The target is a YdhG-like domain-containing protein from Alteromonadales: MDNLTRFINAIEHKVKQSDSQALVKLLTQASGYKPYLDGSIIGFGRYHYQYASGRSGQASVIAFSPRKQNIAIYIMPGFSQYQSQLSRLGKYKLGKSCLYINKLADVDLAVLADIAALSVKEMQNKYRCSAS

The starting binder is a nanobody, numbered sequentially along its chain: EVQLLESGGGEVQPGGSLRLSCAASGFKVENRIMSWYRQAPGKQREWVSTIILGGFTVYAESVKGRFTISRDNAKNTLYLQMSSLRAEDTAVYYCAAHLVDRARRTTRTYWGQGTLVTVKP

Co-folded model of the target and the binder:
């Protein structure tokens, strides 16, 4: 049994567990990357960056984290180019690069998948990206 | 060549039932994100329900418990089973397919022409 499956099965809230399973499928399809677990974050793909100092790093191209009070979805480019989609998404809150929803039934999943696919495309255009 | 053709609309009494169909061609409905939307006269188009890969379904609160989205992969057809219909369900119902074209790096939504459902007051 892999760590991702164990992590999702341990989610006590039934709706959040089911939503997390669906979101893994949705983001796998939208991103083209297989999911991986990093702490409490379920990531898809990796993008690679280098600081002016010469230091390098990597992070998930797209990711989500089921939290006690919500689901955080990490849209790395931010939301400036997705305002039309956000107007049709449903019930959500925004942070800097995070989209917060209470449950998948609060949003139009086709619009969410569109935002996800567009954000992955934007990241792939800007950075070298690889599978996990 | 992507086409969606809705059928099954008509007049029905309050509390009645209808099944809408959406025959798809030019792609396979299996594993696709597909939705029903509706537009009442003088109102904005609104989302009704979505089905995604693996058969996960979600519904707008206004139809939850009364409507069921499903698909038949062999017939390449999406369905909306509607029950306990109310006057406020009167609308043109649209089938939509949300296709990702990786070669062009775009996401496109394809729409049917719609089928009218009228629930008598």
């Amino acid at each position: 049994m892999d760590n991702l499956t164990r992590f999702i099965n341990a989610i006590e809230h039934k709706v959040k567990q089911s939503d997390s399973q669906a979101l893994v499928k949705l983001l796998t399809q939208a991103s083209g990357y297989k999911p991986y677990l990093d702490g409490s974050i379920i990531g898809f793909g990796r993008y690679h960056y280098q600081y002016a100092s010469g230091r390098s790093g990597q992070a998930s191209v797209i990711a989500f984290s089921p939290r006690k009070q919500n689901i955080a979805i990490y849209i790395m480019p931010g939301f400036s180019q997705y305002q039309s989609q956000l107007s049709r998404l449903g019930k959500y809150k925004l942070g800097k690069s995070c989209l917060y929803i209470n449950k998948l039934a609060d949003v139009d999943l086709a619009v969410l998948a569109d935002i996800a696919a567009l954000s992955v495309k934007e990241m792939q255009n800007k950075y070298r990206c690889s599978a996990s | 060549e992507v086409q969606l053709l809705e059928s099954g609309g008509g007049e029905v009494q309050p509390g009645g039932s209808l099944r809408l169909s959406c025959a798809a061609s030019g792609f396979k409905v299996e594993n696709r994100i597909m939705s029903w939307y509706r537009q009442a006269p003088g109102k904005q188009r609104e989302w009704v329900s979505t089905i995604i890969l693996g058969g996960f379904t979600v519904y707008a609160e206004s139809v939850k418990g009364r409507f069921t989205i499903s698909r038949d992969n062999a017939k390449n057809t999406l369905y909306l089973q509607m029950s306990s219909l109310r006057a406020e369900d009167t609308a043109v119902y649209y089938c939509a397919a949300h296709l990702v074209d990786r070669a062009r790096r775009t996401t496109r939504t394809y729409w049917g022409q719609g089928t009218l459902v009228t629930v008598k007051p």

Nothing here was measured: every structure and every effect on binding is a computed prediction.

Is a binder carrying H98M and R102Q better than, worse than or tied with the starting design? Far worse, by prediction. Both positions lie in the binder's CDR3, where His98 rests against the target's Ala110 and Arg102 has no stable partner. The mutant cannot be placed reliably on the target, so there are no new contacts to explain the drop or divide the blame. The starting design remains the parent, the best so far, on which the next mutations are made.

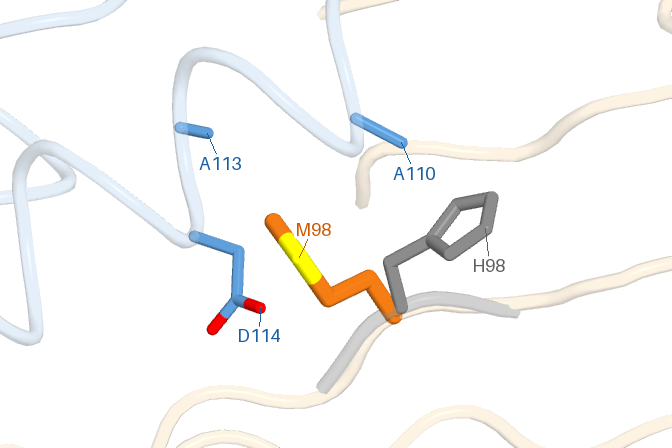
H98M laid onto the parent's pose, with the old side chain in gray, the new one in orange and the target's Ala110, Ala113 and Asp114 in blue. Dashes in these pictures mark polar contacts in a single prediction; the text goes by what most predictions agree on, which may be fewer bonds.

With N31D and R102H, does the binder become less sticky toward the target? No, it is predicted to become stickier. In CDR1, Asp31 keeps the backbone hydrogen bond that Asn31 makes to the target's Gln29. The binder's His102 settles against the target's Gly32, and framework Trp47 gains contact with the target's Val107. A compact ring may suit the surface at Gly32 better than a long, flexible arginine, though the two mutations are not separated. This design becomes the parent.

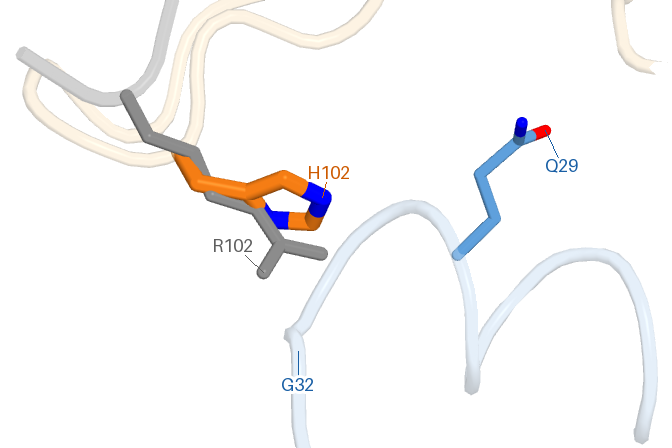
R102H beside the target's Gln29 and Gly32.

Are Y59L and L99S worth making? Probably, yes: a gain in binding is predicted. Position 59 in CDR2 only grazes the target's Ala105 with either side chain, and position 99 in CDR3 has no lasting contact before or after. The binder's Thr107 comes to rest on the target's Asp114, but the contacts at the mutated sites do not explain the gain. Both mutations are carried forward.

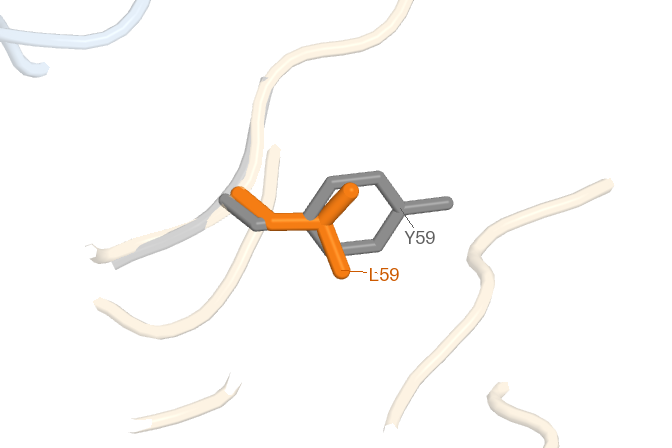
Y59L, with no target residue near enough to be drawn.

Which better describes the design with D31Y and I33F, a stronger binder than the parent or a weaker one? A much weaker one, as modelled. In CDR1, Tyr31 loses the backbone hydrogen bond to the target's Gln29. The binder's Ile33 lies on the target's Leu26 and Ala110, whereas Phe33 leaves Leu26 and meets Gln29, Ala110 and Ala113. The binder's Thr50 gains the target's Leu109, but its Ile52 loses Leu26 and Leu109, and its Leu53 loses Gln29. The added bulk may disturb the neighboring CDR2, and either ring could be responsible. The parent stays.

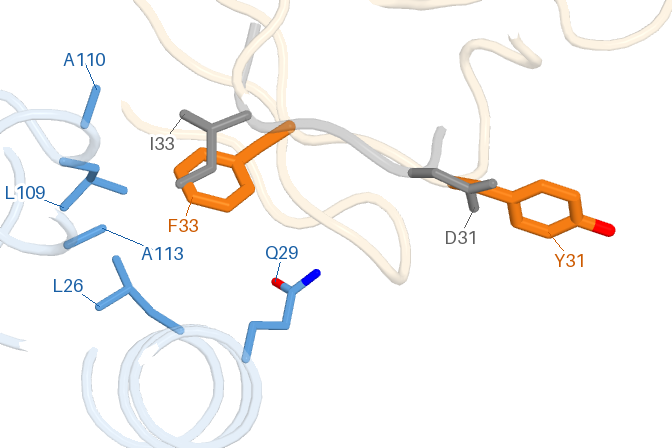
I33F and D31Y with the target's Leu26, Gln29, Leu109, Ala110 and Ala113.

How should H98Y be classed against the parent: better, worse or a tie? Better, the prediction says. The binder's His98 touches the target's Ala110, while Tyr98 reaches farther along that helix, lying against Ala113 and Asp114 and hydrogen bonding to Asp114. Tyrosine plausibly fits because its ring covers a small nonpolar side chain while its hydroxyl can serve a carboxylate. Among other shifts, the binder's Val100 moves from the target's Ala30 to Ala117, and its His102 picks up Ala30. This design is the new parent.

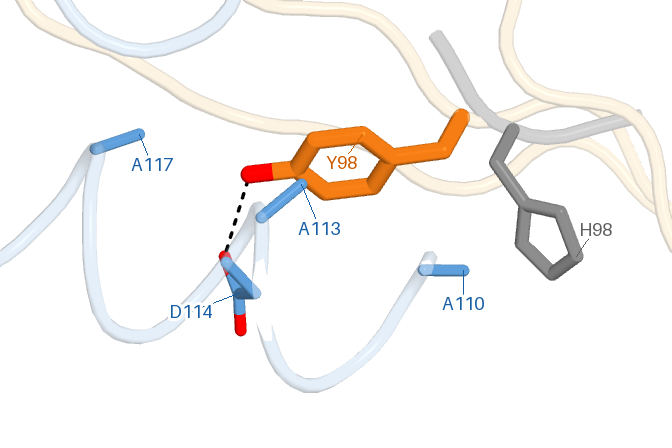
H98Y with the target's Ala110, Ala113, Asp114 and Ala117.

Do Y98H and H102V make the binder less sticky? Yes, it is predicted to be less sticky. The binder's His98 returns to the target's Ala110 and gives up the hydrogen bond to Asp114. In the parent, His102 covers the target's Ala30, Ser31 and Gly32 and hydrogen bonds to the backbone of Gln29 and Gly32. Val102 still touches Ala30 and Ser31, but its side chain cannot form such bonds. Undoing H98Y probably explains at least part of the loss, leaving valine's share uncertain. Neither mutation is kept.

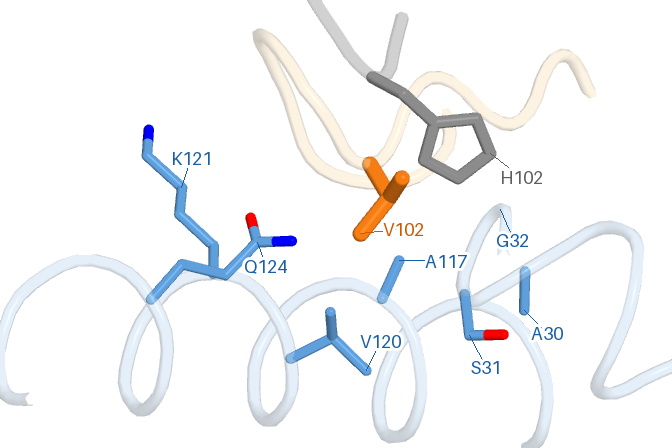
H102V with target residues including Ala30, Ser31 and Gly32.

Consider S35G for the binder: is it worth it? Not for binding, where little change is expected. Ser35 in CDR1 only brushes the target's Asp108 and Ala110, so glycine removes little. The binder's Thr50 gains a hydrogen bond to the target's Asp108 and contact with Leu109, without a clear net benefit. The parent keeps Ser35.

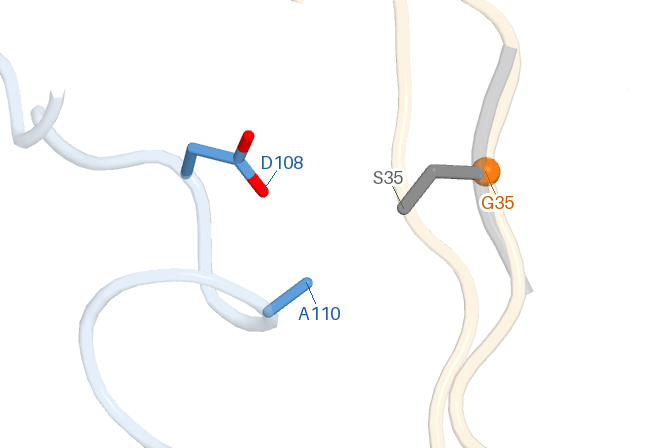
S35G near the target's Asp108 and Ala110.

Is the design with R32W and L53E a stronger binder than the parent, or a weaker one? Neither; it is predicted to bind about equally. Position 32 in CDR1 skims the target's Gln29 as either arginine or tryptophan. In CDR2, Leu53 leans on that same glutamine, while Glu53 only grazes it and the target's Lys25, forming no salt bridge. The binder's Ile33 and Thr50 gain contacts with the target's Gln29 and Leu109, respectively, which may compensate. The parent is unchanged.

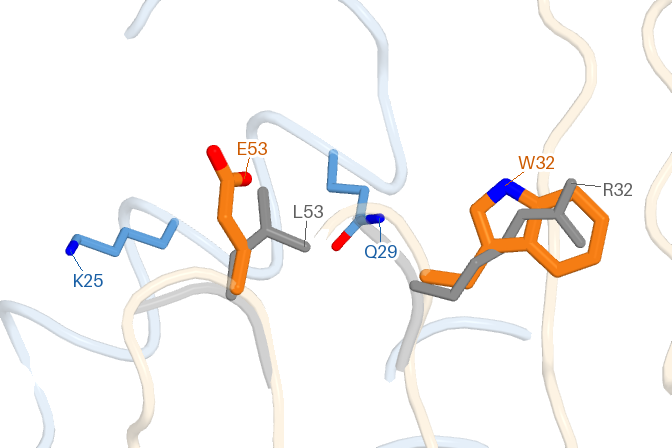
L53E and R32W near the target's Lys25 and Gln29.

Better, worse or a tie: where do V58M and V100K together fall? They are computed to be far worse. In the parent, CDR2's Val58 sits on the target's Leu104, Ala105 and Leu109, and CDR3's Val100 sits on the target's Ala117. The mutant has no dependable pose. Both valines face nonpolar surfaces, where a charged lysine seems the poorer substitute, but this pair cannot establish that. Both mutations are dropped.

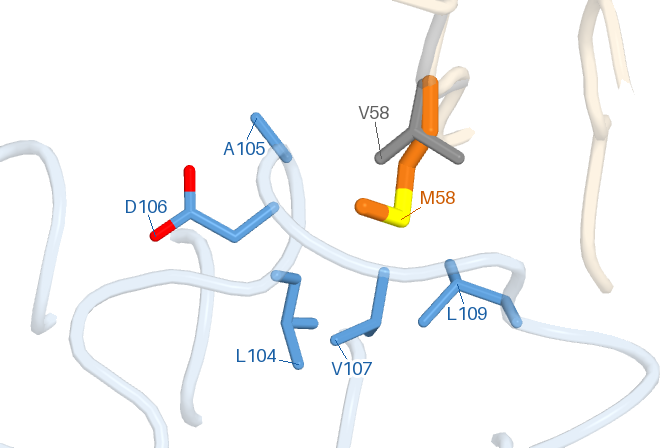
V58M laid onto the parent's pose, with target residues including Leu104, Ala105 and Leu109.

Does Y98Q loosen the binder's hold on the target? Yes, the predicted hold is far looser. The parent's Tyr98 lies against the target's Ala113 and Asp114 and bonds to the latter, whereas with Gln98 no convincing complex emerges. Glutamine can donate a hydrogen bond too, so this single mutation suggests that tyrosine's reach and rigid, flat ring matter. Tyr98 stays.

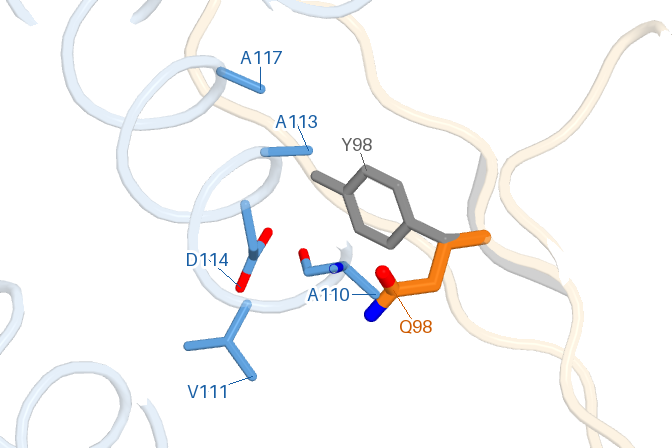
Y98Q laid onto the parent's pose, with target residues including Ala110, Ala113 and Asp114.

Would V58Y be worthwhile? Not for binding, which is expected to stay about the same. The binder's Tyr58 covers the target's Leu104, Ala105 and Leu109, just as valine does. Its neighbor Phe56 shifts from the target's Leu104 and Leu109 toward Gln21 and Lys25, and the binder's Ile52 loses Leu109. The patch seems to accept a larger side chain by redistributing contacts. The parent keeps Val58.

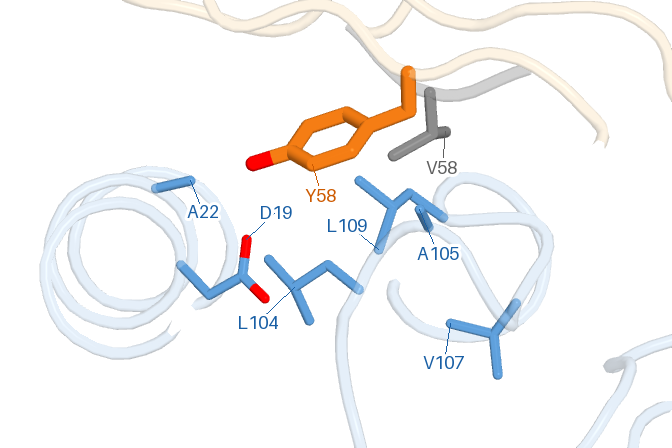
V58Y with target residues including Ala22, Leu104, Ala105 and Leu109.

Do G54Q and H102Q give a stronger binder than the parent, or a weaker one? A weaker one, by prediction. In CDR2, Gln54 rests against the target's Lys25, which glycine hardly reaches. The binder's Gln102 hydrogen bonds to the target's backbone at Gln29 and Ala30, in place of Gln29 and Gly32. It still lies on Gly32 but loses histidine's packing against Ala30 and Ser31. Losing the ring may be the cost, or position 54 may need glycine's backbone freedom. Neither mutation is kept.

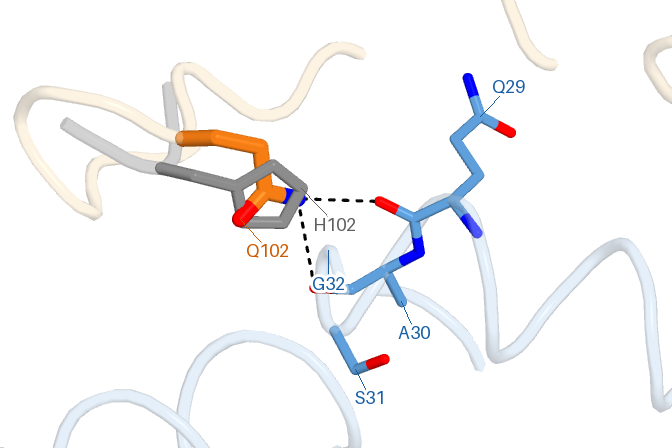
H102Q with the target's Gln29, Ala30, Ser31 and Gly32.

Does I33D rate as better, worse or a tie? Far worse, as modelled. The binder's Ile33 lies on the target's nonpolar Leu26 and Ala110. With Asp33 the binder adopts a different pose, in which the aspartate hydrogen bonds to the target's Ser40 and forms a salt bridge with its Arg67. Burying a carboxylate at the original site is probably too costly, and attractive polar contacts elsewhere do not make up the loss. Ile33 stays.

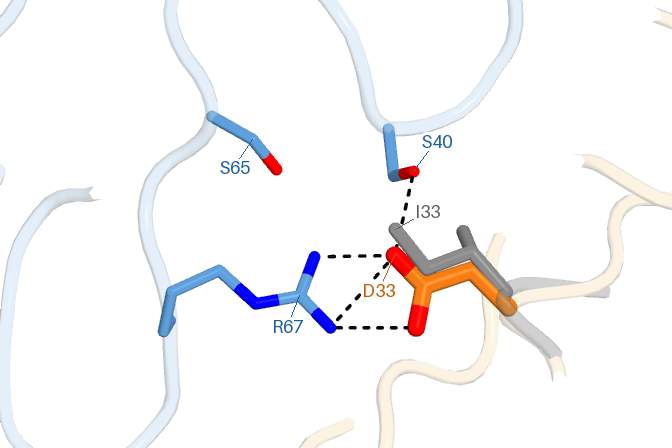
I33D, with the old binder laid onto the new pose, near the target's Ser40, Ser65 and Arg67.

With V58I and V100K, is the binder less sticky? Yes, it is predicted to be far less sticky. The parent's Val58 covers the target's Leu104, Ala105 and Leu109, and its Val100 covers the target's Ala117, but the mutant finds no reliable placement. Isoleucine is a modest change at a position that tolerates tyrosine, and both designs containing V100K fall steeply. Suspicion therefore rests on the lysine, although it is not tested alone. The parent stands.

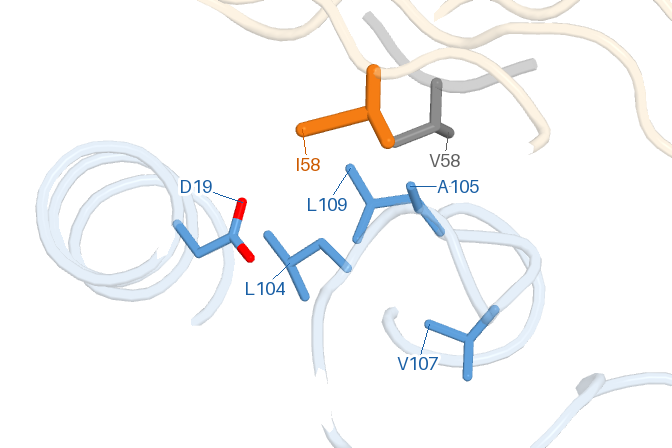
V58I with target residues including Leu104, Ala105 and Leu109.

Is there anything to gain from L53E and T107R? Not in binding; essentially no change is expected. The binder's Glu53 again trades leucine's contact with the target's Gln29 for a light touch on Lys25 and Gln29. In CDR3, Thr107 hydrogen bonds to the target's Asp114, while Arg107 makes a salt bridge there and reaches the target's Leu118. Meanwhile the binder's Arg105 loses its packing against the target's Lys121 and Gln124, so gains and losses may cancel. Neither mutation is carried forward.

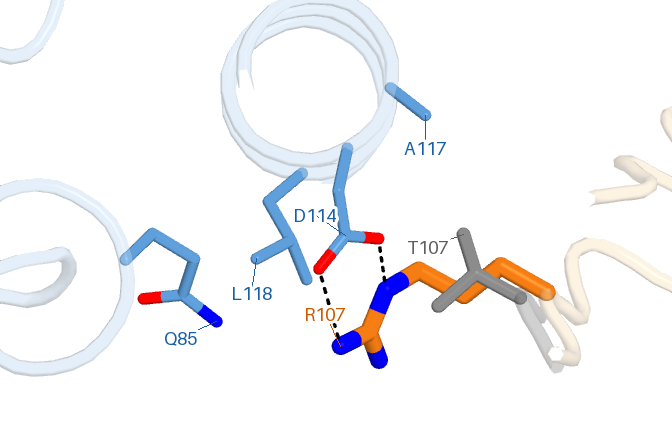
T107R with the target's Gln85, Asp114, Ala117 and Leu118.

Which fits Y98R, a stronger binder than the parent or a weaker one? A much weaker one is predicted. The binder's Arg98 forms a salt bridge with the target's Asp114 and touches Ala110, but gives up tyrosine's contact with Ala113 and brings a positive charge near the target's Arg88. The binder's Trp47 and Thr50 gain hydrogen bonds to the target's Asp108, yet its Ile33 loses Leu26, its Val58 loses Leu104 and its Thr107 loses the bond to Asp114. Repulsion and poorer packing probably outweigh the new polar contacts. Tyr98 is retained.

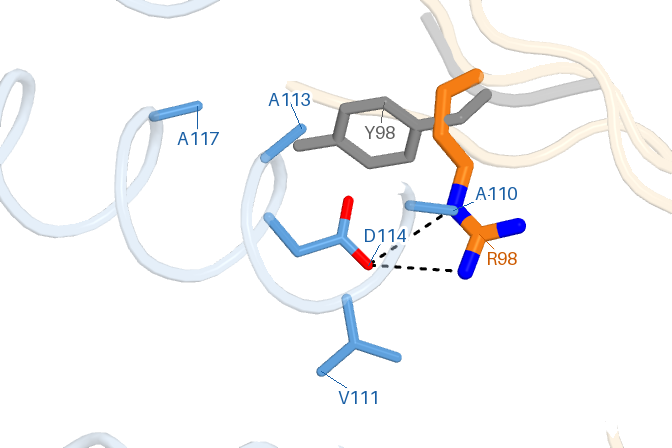
Y98R with target residues including Ala110, Ala113 and Asp114.

Is F56G better than, worse than or tied with the parent? Far worse, according to the prediction. Phe56 in CDR2 spans the target's Ala22, Leu104 and Leu109, and with glycine the binder cannot be positioned with any certainty. Removing the ring likely uncovers this hydrophobic patch and may also make the loop floppier. The parent keeps Phe56.

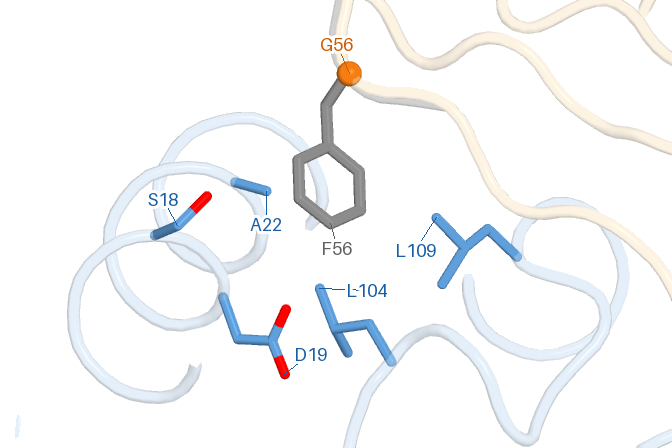
F56G laid onto the parent's pose, with target residues including Ala22, Leu104 and Leu109.

The best design overall carries N31D, Y59L, H98Y, L99S and R102H. It has a confidently modelled interface and is predicted to bind far better than the start.

Its sequence is: EVQLLESGGGEVQPGGSLRLSCAASGFKVEDRIMSWYRQAPGKQREWVSTIILGGFTVLAESVKGRFTISRDNAKNTLYLQMSSLRAEDTAVYYCAAYSVDHARRTTRTYWGQGTLVTVKP

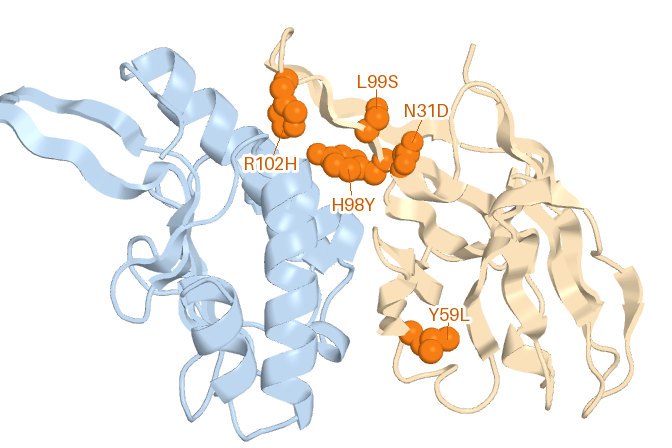
The whole final complex, with the target in pale blue, the binder in pale orange and the side chains that differ from the start as orange spheres.

The predictions favor a binder that covers this target's largely helical, nonpolar surface with hydrophobic side chains. The binder's Ile33, Ile52, Phe56 and Val58 share the patch formed by the target's Ala22, Leu26, Leu104, Ala105, Leu109 and Ala110. Isoleucine suits binder position 33 and a large ring suits 56, while 58 accepts valine or tyrosine. In CDR3, the clearest preference is Tyr98, which combines packing with a hydrogen bond to the target's Asp114 and outperforms histidine, glutamine and arginine. Paired mutations give less direct support to the binder's Val100 over the target's Ala117, and to its His102 along the target's backbone from Gln29 to Gly32.

Around these, the binder's Asp31 backbone, Tyr37 and Thr107 hydrogen bond to the target's Gln29, Asp108 and Asp114, respectively. The binder's Trp47 covers the target's Val107 and Asp108, and its Arg105 engages the target's Lys121, Gln124 and Asn125. Binder positions 32, 35, 53 and 107 appear to tolerate the substitutions tried. The predictions disfavor aspartate at 33, arginine or glutamine at 98, probably lysine at 100, bulky rings at 31 and 33 together, and loss of the ring at 56. No design that adds a salt bridge improves on its parent, so preserving the nonpolar fit appears to matter more than pairing charges.